Varying an antibody against a bacterial PIN domain protein

The surface this antibody covers is a patch of helices and loops on a bacterial PIN domain-containing protein, where nonpolar side chains lie among charged ones. The structures and binding effects described here are a prediction model's plausible guesses, and none has been measured.

The target sequence: MAFLLDSNIIIYSYSSEYEYLRALIVDESCIVSEISRVEVLGYHKLKKEEEKYVKDVFKYAPIIVPDEDVFDRAIEIRKKYNLKLGDSLIAATASVHDLEIYTRNLGDFERVIGLKCFNPIH

The starting antibody Fv: VH: EVQLVQSGAEVKKPGASVKVSCKASGYTLTDYAMHWVRQAPGQGLEWIGGISPKFRITYYRRKFQGRVTMTADTSTSTVYMELSSLRSEDTAVYYCARVLFKRFSLRSGIAYWGQGTLVTVSS VL: DVQVTQSPSSLSASVGDRVTITCRSSQSLLFLGVKNMLSWYLHKPGKAPQLLIYDASNRASGVPDRFSGSGSGTDFTLTISSLQPEDFATYYCLQSFSWPQTFGQGTKVEIK

A model of the two together, with the target as the first chain:
Amino acid sequence: MAFLLDSNIIIYSYSSEYEYLRALIVDESCIVSEISRVEVLGYHKLKKEEEKYVKDVFKYAPIIVPDEDVFDRAIEIRKKYNLKLGDSLIAATASVHDLEIYTRNLGDFERVIGLKCFNPIH
Amino acid sequence: EVQLVQSGAEVKKPGASVKVSCKASGYTLTDYAMHWVRQAPGQGLEWIGGISPKFRITYYRRKFQGRVTMTADTSTSTVYMELSSLRSEDTAVYYCARVLFKRFSLRSGIAYWGQGTLVTVSS
Amino acid sequence: DVQVTQSPSSLSASVGDRVTITCRSSQSLLFLGVKNMLSWYLHKPGKAPQLLIYDASNRASGVPDRFSGSGSGTDFTLTISSLQPEDFATYYCLQSFSWPQTFGQGTKVEIK
Repeated sequence: MAFLLDSNIIIYSYSSEYEYLRALIVDESCIVSEISRVEVLGYHKLKKEEEKYVKDVFKYAPIIVPDEDVFDRAIEIRKKYNLKLGDSLIAATASVHDLEIYTRNLGDFERVIGLKCFNPIH
Repeated sequence: EVQLVQSGAEVKKPGASVKVSCKASGYTLTDYAMHWVRQAPGQGLEWIGGISPKFRITYYRRKFQGRVTMTADTSTSTVYMELSSLRSEDTAVYYCARVLFKRFSLRSGIAYWGQGTLVTVSS
Repeated sequence: DVQVTQSPSSLSASVGDRVTITCRSSQSLLFLGVKNMLSWYLHKPGKAPQLLIYDASNRASGVPDRFSGSGSGTDFTLTISSLQPEDFATYYCLQSFSWPQTFGQGTKVEIK
């Protein structure tokens, strides 16, 4: 089953503590979203070395561009479950495209009915 | 059994277009990326581009950008490559090739190849 | 573009010989410190190419264990430990690290 990385998993994979997460990024099932590219690369405190690393990730991983179906579903999810905007868009992307979400934040995503979630952090 | 069956040989004049088909069987088309590779007479293999059919994401080598279009028809399990403004140097055997792993990765190894389609461009 | 260069361009060998083919990349193919994005292919005239090795060192399913791949970063090697009659072909490396993907120029292995 293909999986969608939450933005924070991408960020954590840069650090030596979570370096094992890089195996997920190179996994043939790994998908990322343009929403995550905005969230991660748009972070105002991003260091140059970290920015270079993250640019490489988004250059090579399959990227989904959200469409009207994703935005419509994100509206429903945000209204029903009161998730933050970014989380609602990620959840909607996974829902529309039948993807499992890889996230540390199981508490928020598990509430969304029909959504498959997995925490890859040890 | 994975099979990729390509359309038959084509002879074209310079300036024309060719559309090569690649019908996939033995797997779900949208689960795997598909690449296109060619070999001109006496030359090595040259990567042209690829498509991830589920999301219709395409990747083209710069020298083909503007002349190549890759599409997928999931209802017929078929991927197409169209090359326009043909030149004599486009004479080659064209292969479709599926990635090894069930995924959408740009960098997955190429494992299953079609039989090839000879396209001859001559005056 | 990333360039990959094979050596030698051709070689002559006998059945039973050990054959070594190298592939050198203009930049590292080690993605994120985890995965070497290099493959090896066998190609015979009139047939489709056949995957031998993926991720620099992993033998594809059904490929005889006389084929092995090694190397990391910029320097990679395909080894055939004991050449068989069916192994006379042209061999290609392919880098899939960066777009566009690029093949080496090929190494033709001929019967001596």

HC and LC mark residues of the antibody's heavy and light chains, and residues without either tag belong to the target. Numbering runs sequentially along each chain and follows no antibody scheme. Each round makes an edit to the baseline, the best design so far.

We begin with LC F31L, in CDR-L1, where the phenylalanine rests against target I25, V26 and Y60. Is predicted binding up, down or flat? Flat, so the baseline stays. Leucine keeps V26 and Y60 but lets go of I25, and CDR-H3 loses some contacts with D27 and E28. A smaller nonpolar side chain seems to cover enough of this patch.

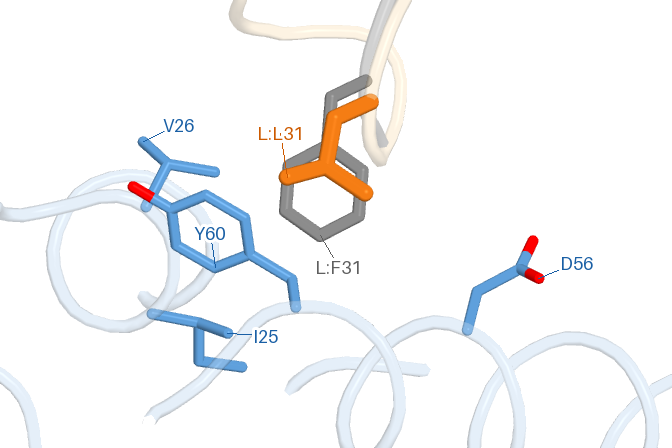
LC F31L beside target I25, V26, D56 and Y60, with the old side chain in gray, the new one in orange and target residues in blue. These views use one predicted model apiece and draw its polar contacts as dashes; the text goes by what most predictions agree on, which may be fewer bonds.

LC F97L makes the same swap in CDR-L3, where the ring lies against target Y60. Is this variant predicted to bind more tightly than the baseline? Yes, far more tightly, and it becomes the new baseline. Leucine still contacts Y60, while HC R103 gains a hydrogen bond to the E28 backbone and HC F104 loses one. Leucine may fit beside the tyrosine more comfortably than a rigid ring does, though the contacts alone do not explain so large a gain.

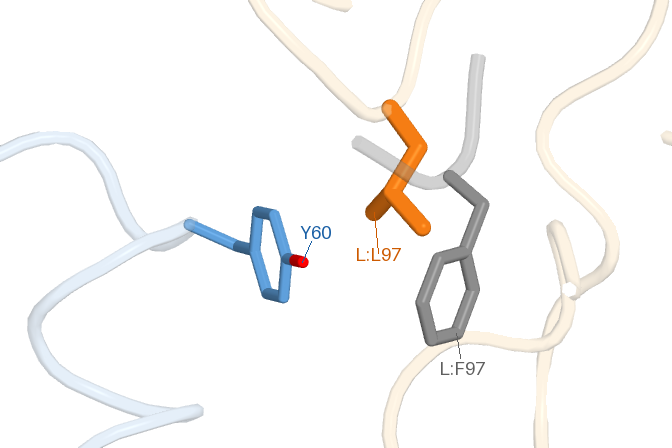
LC F97L beside target Y60.

Over in CDR-H2, HC F55L replaces a phenylalanine that touches target I31, I64 and H97. Is that bad news for modelled binding? It is neither good nor bad, and the edit is set aside. Leucine holds I31 and I64 without reaching H97. Elsewhere, HC R56 forms a salt bridge with D69 and LC Q27 a hydrogen bond with Y60. Either the ring's contact with H97 matters little, or these additions make up for it.

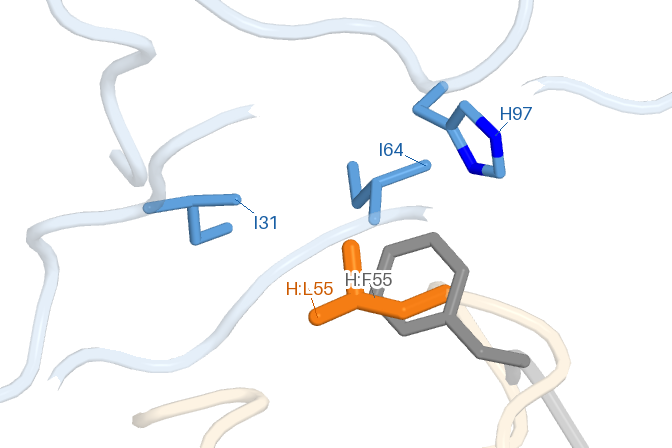
HC F55L with target I31, I64 and H97.

LC L97V shortens the leucine that now sits against target Y60. Would a colleague be right to expect poorer binding? Yes, the prediction is weaker, so leucine stays. Valine has no stable contact with the target, and although LC M37 now meets Y60, LC L32 loses V57. Valine branches close to the backbone and is probably too short to reach the tyrosine.

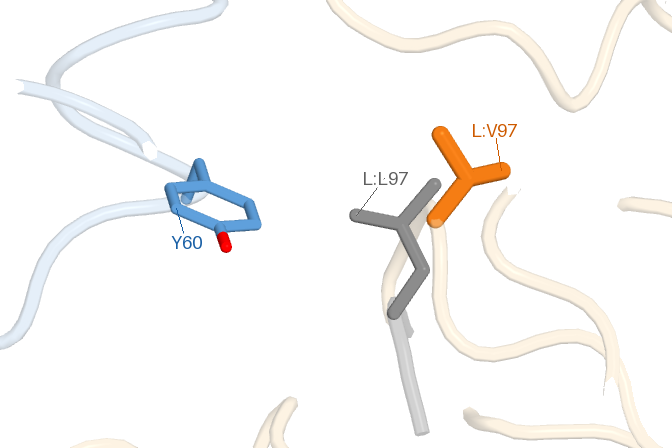
LC L97V beside target Y60.

HC R107P changes a CDR-H3 arginine that leans on target Y60 and hydrogen bonds to its backbone. Does the modelled antibody become less sticky? Yes, much less, and the edit is dropped. Proline keeps neither interaction, and a new contact between HC F104 and P62 does not compensate. Proline is short and cannot donate a hydrogen bond, and its constrained backbone may also distort the loop.

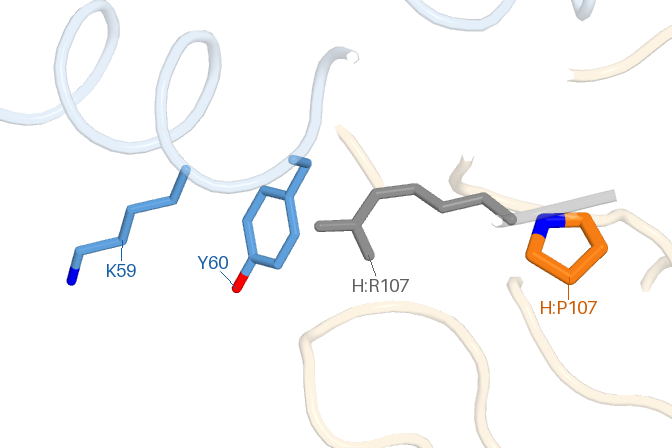
HC R107P with target K59 and Y60.

LC K35V alters a CDR-L1 lysine that touches target V26, hydrogen bonds to its backbone and forms a salt bridge with E28. Does the variant outperform the baseline in predicted binding? No, it falls far short, and lysine stays. Valine preserves the nonpolar contact with V26 but loses both the hydrogen bond and the salt bridge. Other contacts shuffle too, but the missing charged tip is the likeliest cause.

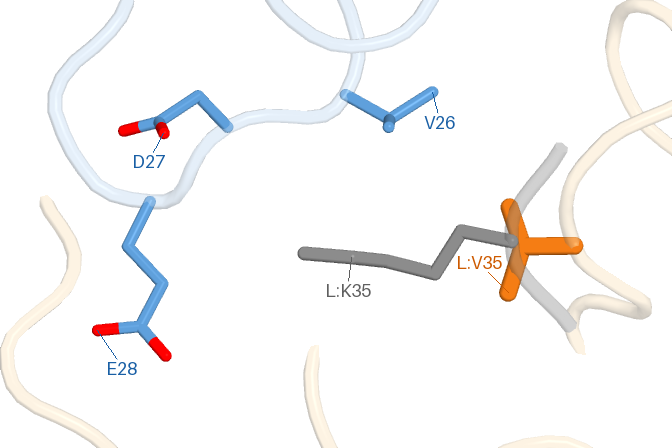
LC K35V with target V26, D27 and E28.

HC F55V puts valine in place of the ring that spans target I31, I64 and H97. Does computed binding rise, fall or hold level? It falls, and the baseline is unchanged. Valine reaches only I64. HC K54 also loses its hydrogen bond to the H97 backbone, and LC K35 its salt bridge with E28. Since leucine is tolerated here, valine probably lacks the length to fill this nonpolar patch.

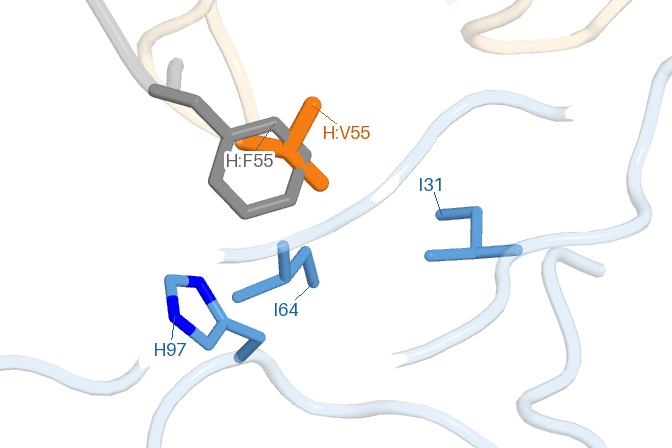
HC F55V with target I31, I64 and H97.

HC F104Y adds a hydroxyl to a CDR-H3 ring lying against target A2 and I31. Should we expect a tighter grip than the baseline's? No, the predicted grip is about the same, so phenylalanine remains. Tyrosine keeps A2 and gives up I31, and the hydrogen bond from HC R103 to the E28 backbone disappears. Neither lost contact appears to be essential.

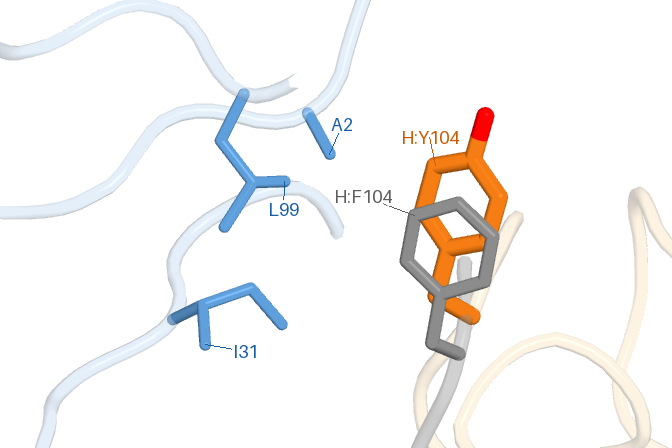
HC F104Y with target A2, I31 and L99.

LC K35Y returns to the lysine that links the backbone of target V26 with the charge of E28. Is tyrosine bad news for predicted binding? Yes, very bad news, and it is not kept. The variant cannot be placed reliably on the target, so there are no new contacts to interpret. Like valine, tyrosine has no positive charge to offer E28, which may account for both results.

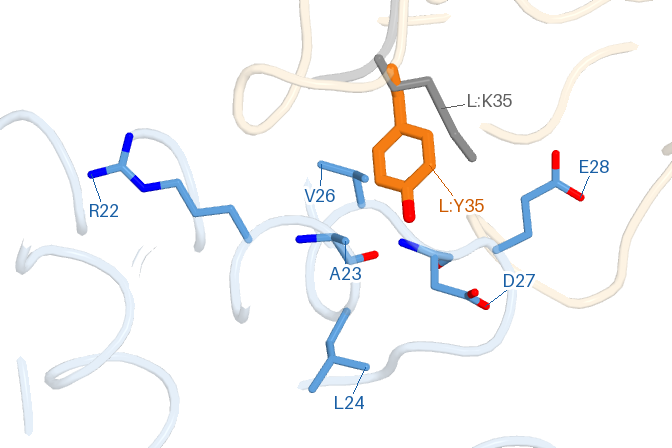
LC K35Y laid onto the baseline's pose, with target R22, A23, L24, V26, D27 and E28.

HC K102R exchanges one positive residue for another in CDR-H3, where the lysine makes no lasting contact with the target. Is it true that this variant is predicted to bind more poorly? No, binding is comparable, and the baseline stands. Arginine only grazes E28 and S29, apparently too lightly to profit from the opposite charge on E28.

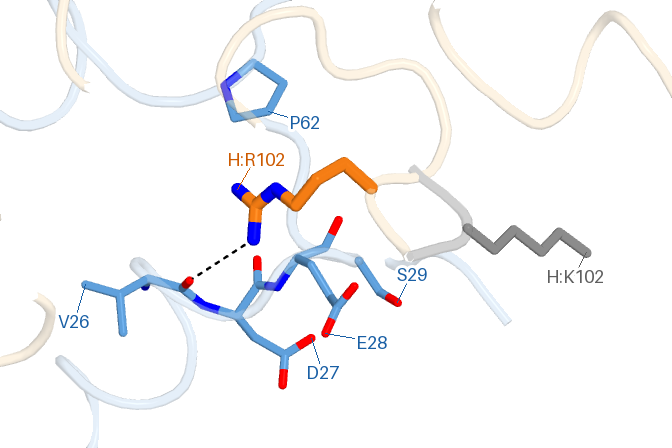
HC K102R with target V26, D27, E28, S29 and P62, the baseline antibody being laid onto the variant's pose.

HC R107W brings a large aromatic side chain to the position where arginine holds target Y60 and its backbone. Does the antibody lose stickiness in the model? Yes, it does, and arginine is retained. Tryptophan touches K59 and Y60 and even keeps a hydrogen bond to the Y60 backbone, but LC L97 loses its contact with Y60. The bulky ring may disturb the fit around the tyrosine, or arginine's charge and flexibility may be missed.

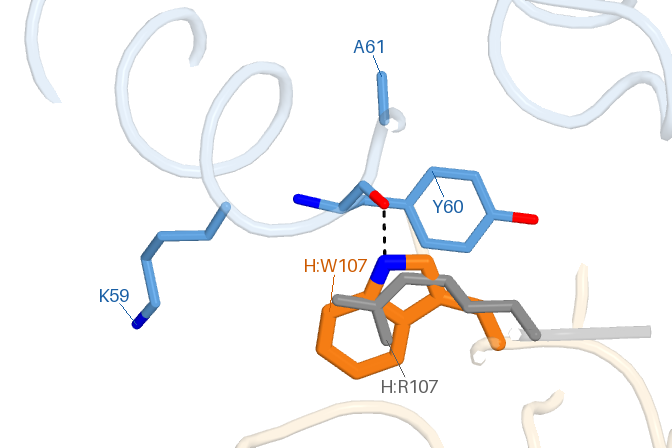
HC R107W with target K59, Y60 and A61.

HC F55M swaps the ring on target I31, I64 and H97 for a flexible nonpolar chain. Is it fair to say that it beats the baseline in computed binding? No, the two are on par, and the edit is left behind. Methionine settles on P62, I63 and I64, while HC R56 again pairs with D69. Taken with leucine and valine, this suggests that the position needs nonpolar reach more than it needs a ring.

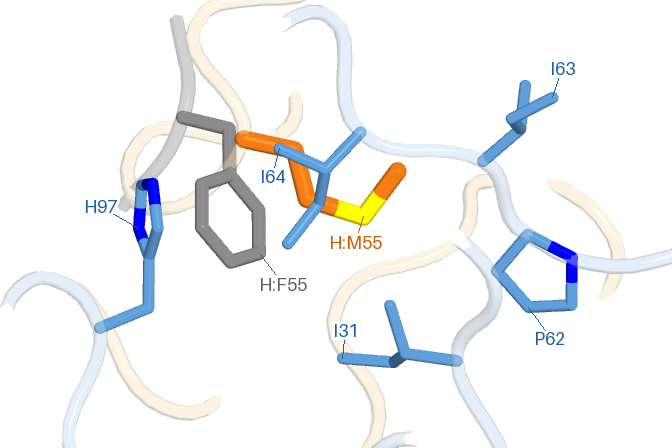
HC F55M with target I31, P62, I63, I64 and H97.

HC S108N enlarges a CDR-H3 serine that only brushes target E28 in the baseline. Up, down or flat for predicted binding? Flat, and serine stays. Asparagine brushes E28 just as lightly, and the surrounding contacts are unchanged. One small polar residue seems to serve as well as the other.

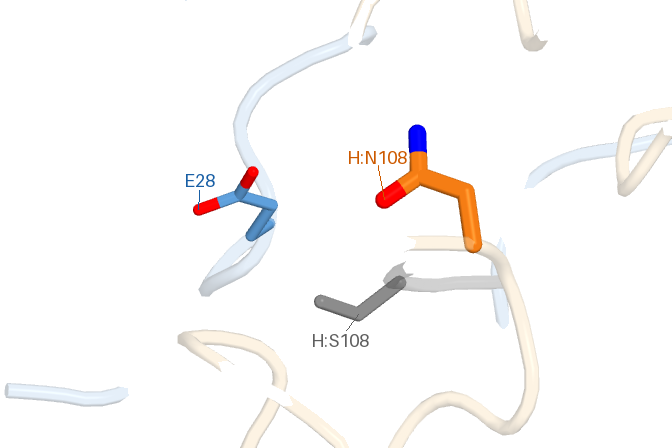
HC S108N beside target E28.

LC L97Y puts a tyrosine where leucine meets target Y60. Does it bind more tightly than the baseline in the model? No, less tightly, so leucine is kept. The new ring finds no settled contact with the target, and LC L32 loses V26 and V57 while gaining R22. Phenylalanine also trails leucine here, so an aromatic ring is probably an awkward shape for this spot.

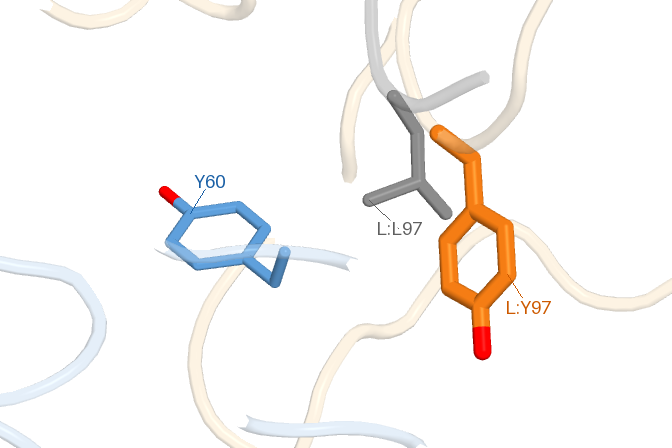
LC L97Y beside target Y60.

HC R103G removes a CDR-H3 side chain that lies along target E28 and hydrogen bonds to its backbone. Is this bad news for computed binding? No, it is good news, and the edit joins LC F97L in the baseline. Glycine hardly reaches E28, LC L32 gains contact with R22, and HC K54 loses its hydrogen bond to the H97 backbone. These changes do not explain the improvement. Glycine may let the loop relax, or it may relieve crowding in a stretch rich in positive charge.

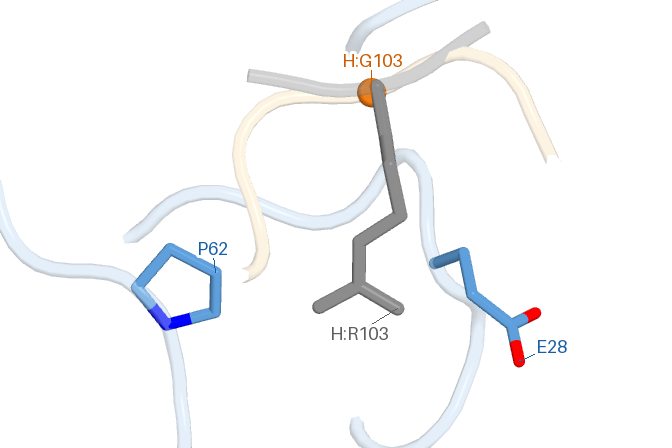
HC R103G with target E28 and P62.

LC L97E introduces a negative charge in place of the leucine against target Y60. Is a colleague who expects weaker binding right? No, predicted binding is comparable, and leucine stays. Glutamate just skims Y60, while LC M37 meets that tyrosine and HC I57 and HC F104 pick up P62. Those gains may offset LC L32 losing V26 and V57. Glutamate also resembles leucine in being medium-sized and unbranched near the backbone, so shape may count for more here than nonpolar character.

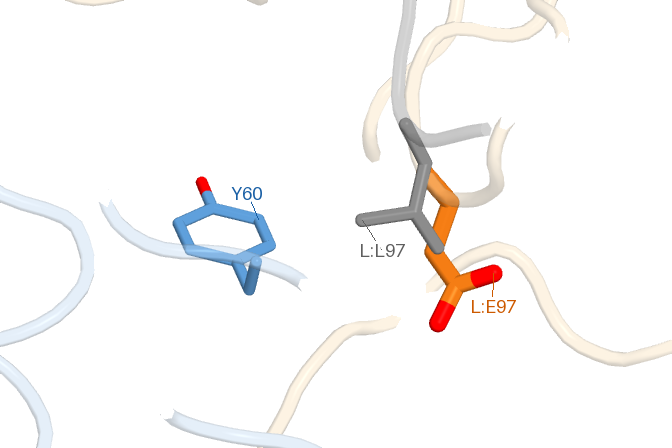
LC L97E beside target Y60.

HC S52I places a larger, nonpolar residue in CDR-H2, where serine has no persistent contact with the target. Is the antibody predicted to become less sticky? No, it becomes stickier, and the edit is carried forward. Isoleucine lightly touches P62. So faint a contact is a thin explanation, and the side chain may also help by filling space and steadying its own loop.

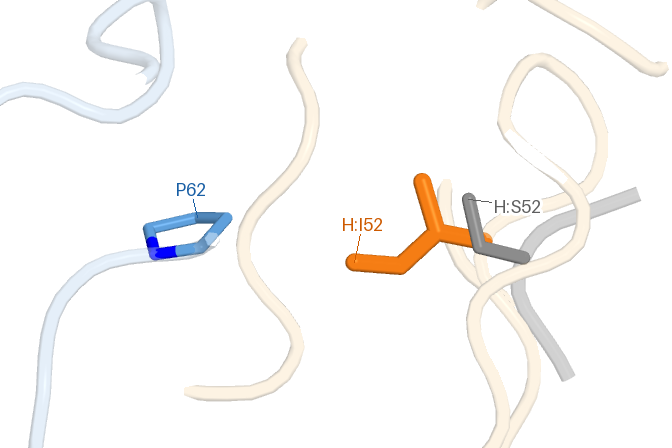
HC S52I beside target P62.

The best design of the series combines LC F97L, HC R103G and HC S52I. It is predicted to bind far better than the start, and its interface is modelled with confidence.

Its sequence: VH: EVQLVQSGAEVKKPGASVKVSCKASGYTLTDYAMHWVRQAPGQGLEWIGGIIPKFRITYYRRKFQGRVTMTADTSTSTVYMELSSLRSEDTAVYYCARVLFKGFSLRSGIAYWGQGTLVTVSS VL: DVQVTQSPSSLSASVGDRVTITCRSSQSLLFLGVKNMLSWYLHKPGKAPQLLIYDASNRASGVPDRFSGSGSGTDFTLTISSLQPEDFATYYCLQSLSWPQTFGQGTKVEIK

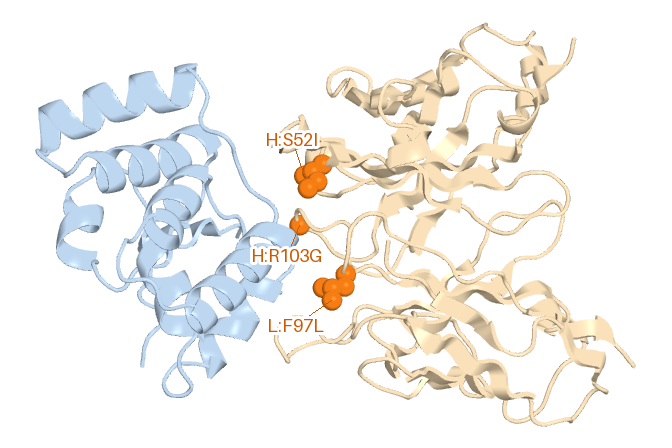
The whole final complex, with the target in pale blue, the antibody in pale orange and the side chains that differ from the start as orange spheres.

So what does this target want from a binder? The predictions favor a firm hold on both the stretch from V26 to E28 and the region around Y60. At the first, they favor LC K35, whose positive tip pairs with E28 while its chain lies against V26. At the second, they favor HC R107, which touches the tyrosine and hydrogen bonds to its backbone, together with a medium-sized side chain at LC 97, where leucine and glutamate do about equally well.

Nonpolar contacts surround these anchors. HC 55 does best with enough reach to cover the patch around I64, which phenylalanine, leucine and methionine all supply. HC 104 accepts phenylalanine or tyrosine next to A2, and LC 31 accepts phenylalanine or leucine between V26 and Y60. LC L32 and LC V34 cover the helix from R22 to V26, and HC F101 and HC S105 flank E28, though no edit tests them. The predictions also prefer glycine to arginine at HC 103, and isoleucine to serine at HC 52.

The largest predicted penalties come from valine or tyrosine at LC 35 and proline at HC 107. The predictions also argue against valine at HC 55 or LC 97, where it seems too short, and against aromatic bulk at LC 97 or HC 107, on either of which the fit around Y60 appears to depend.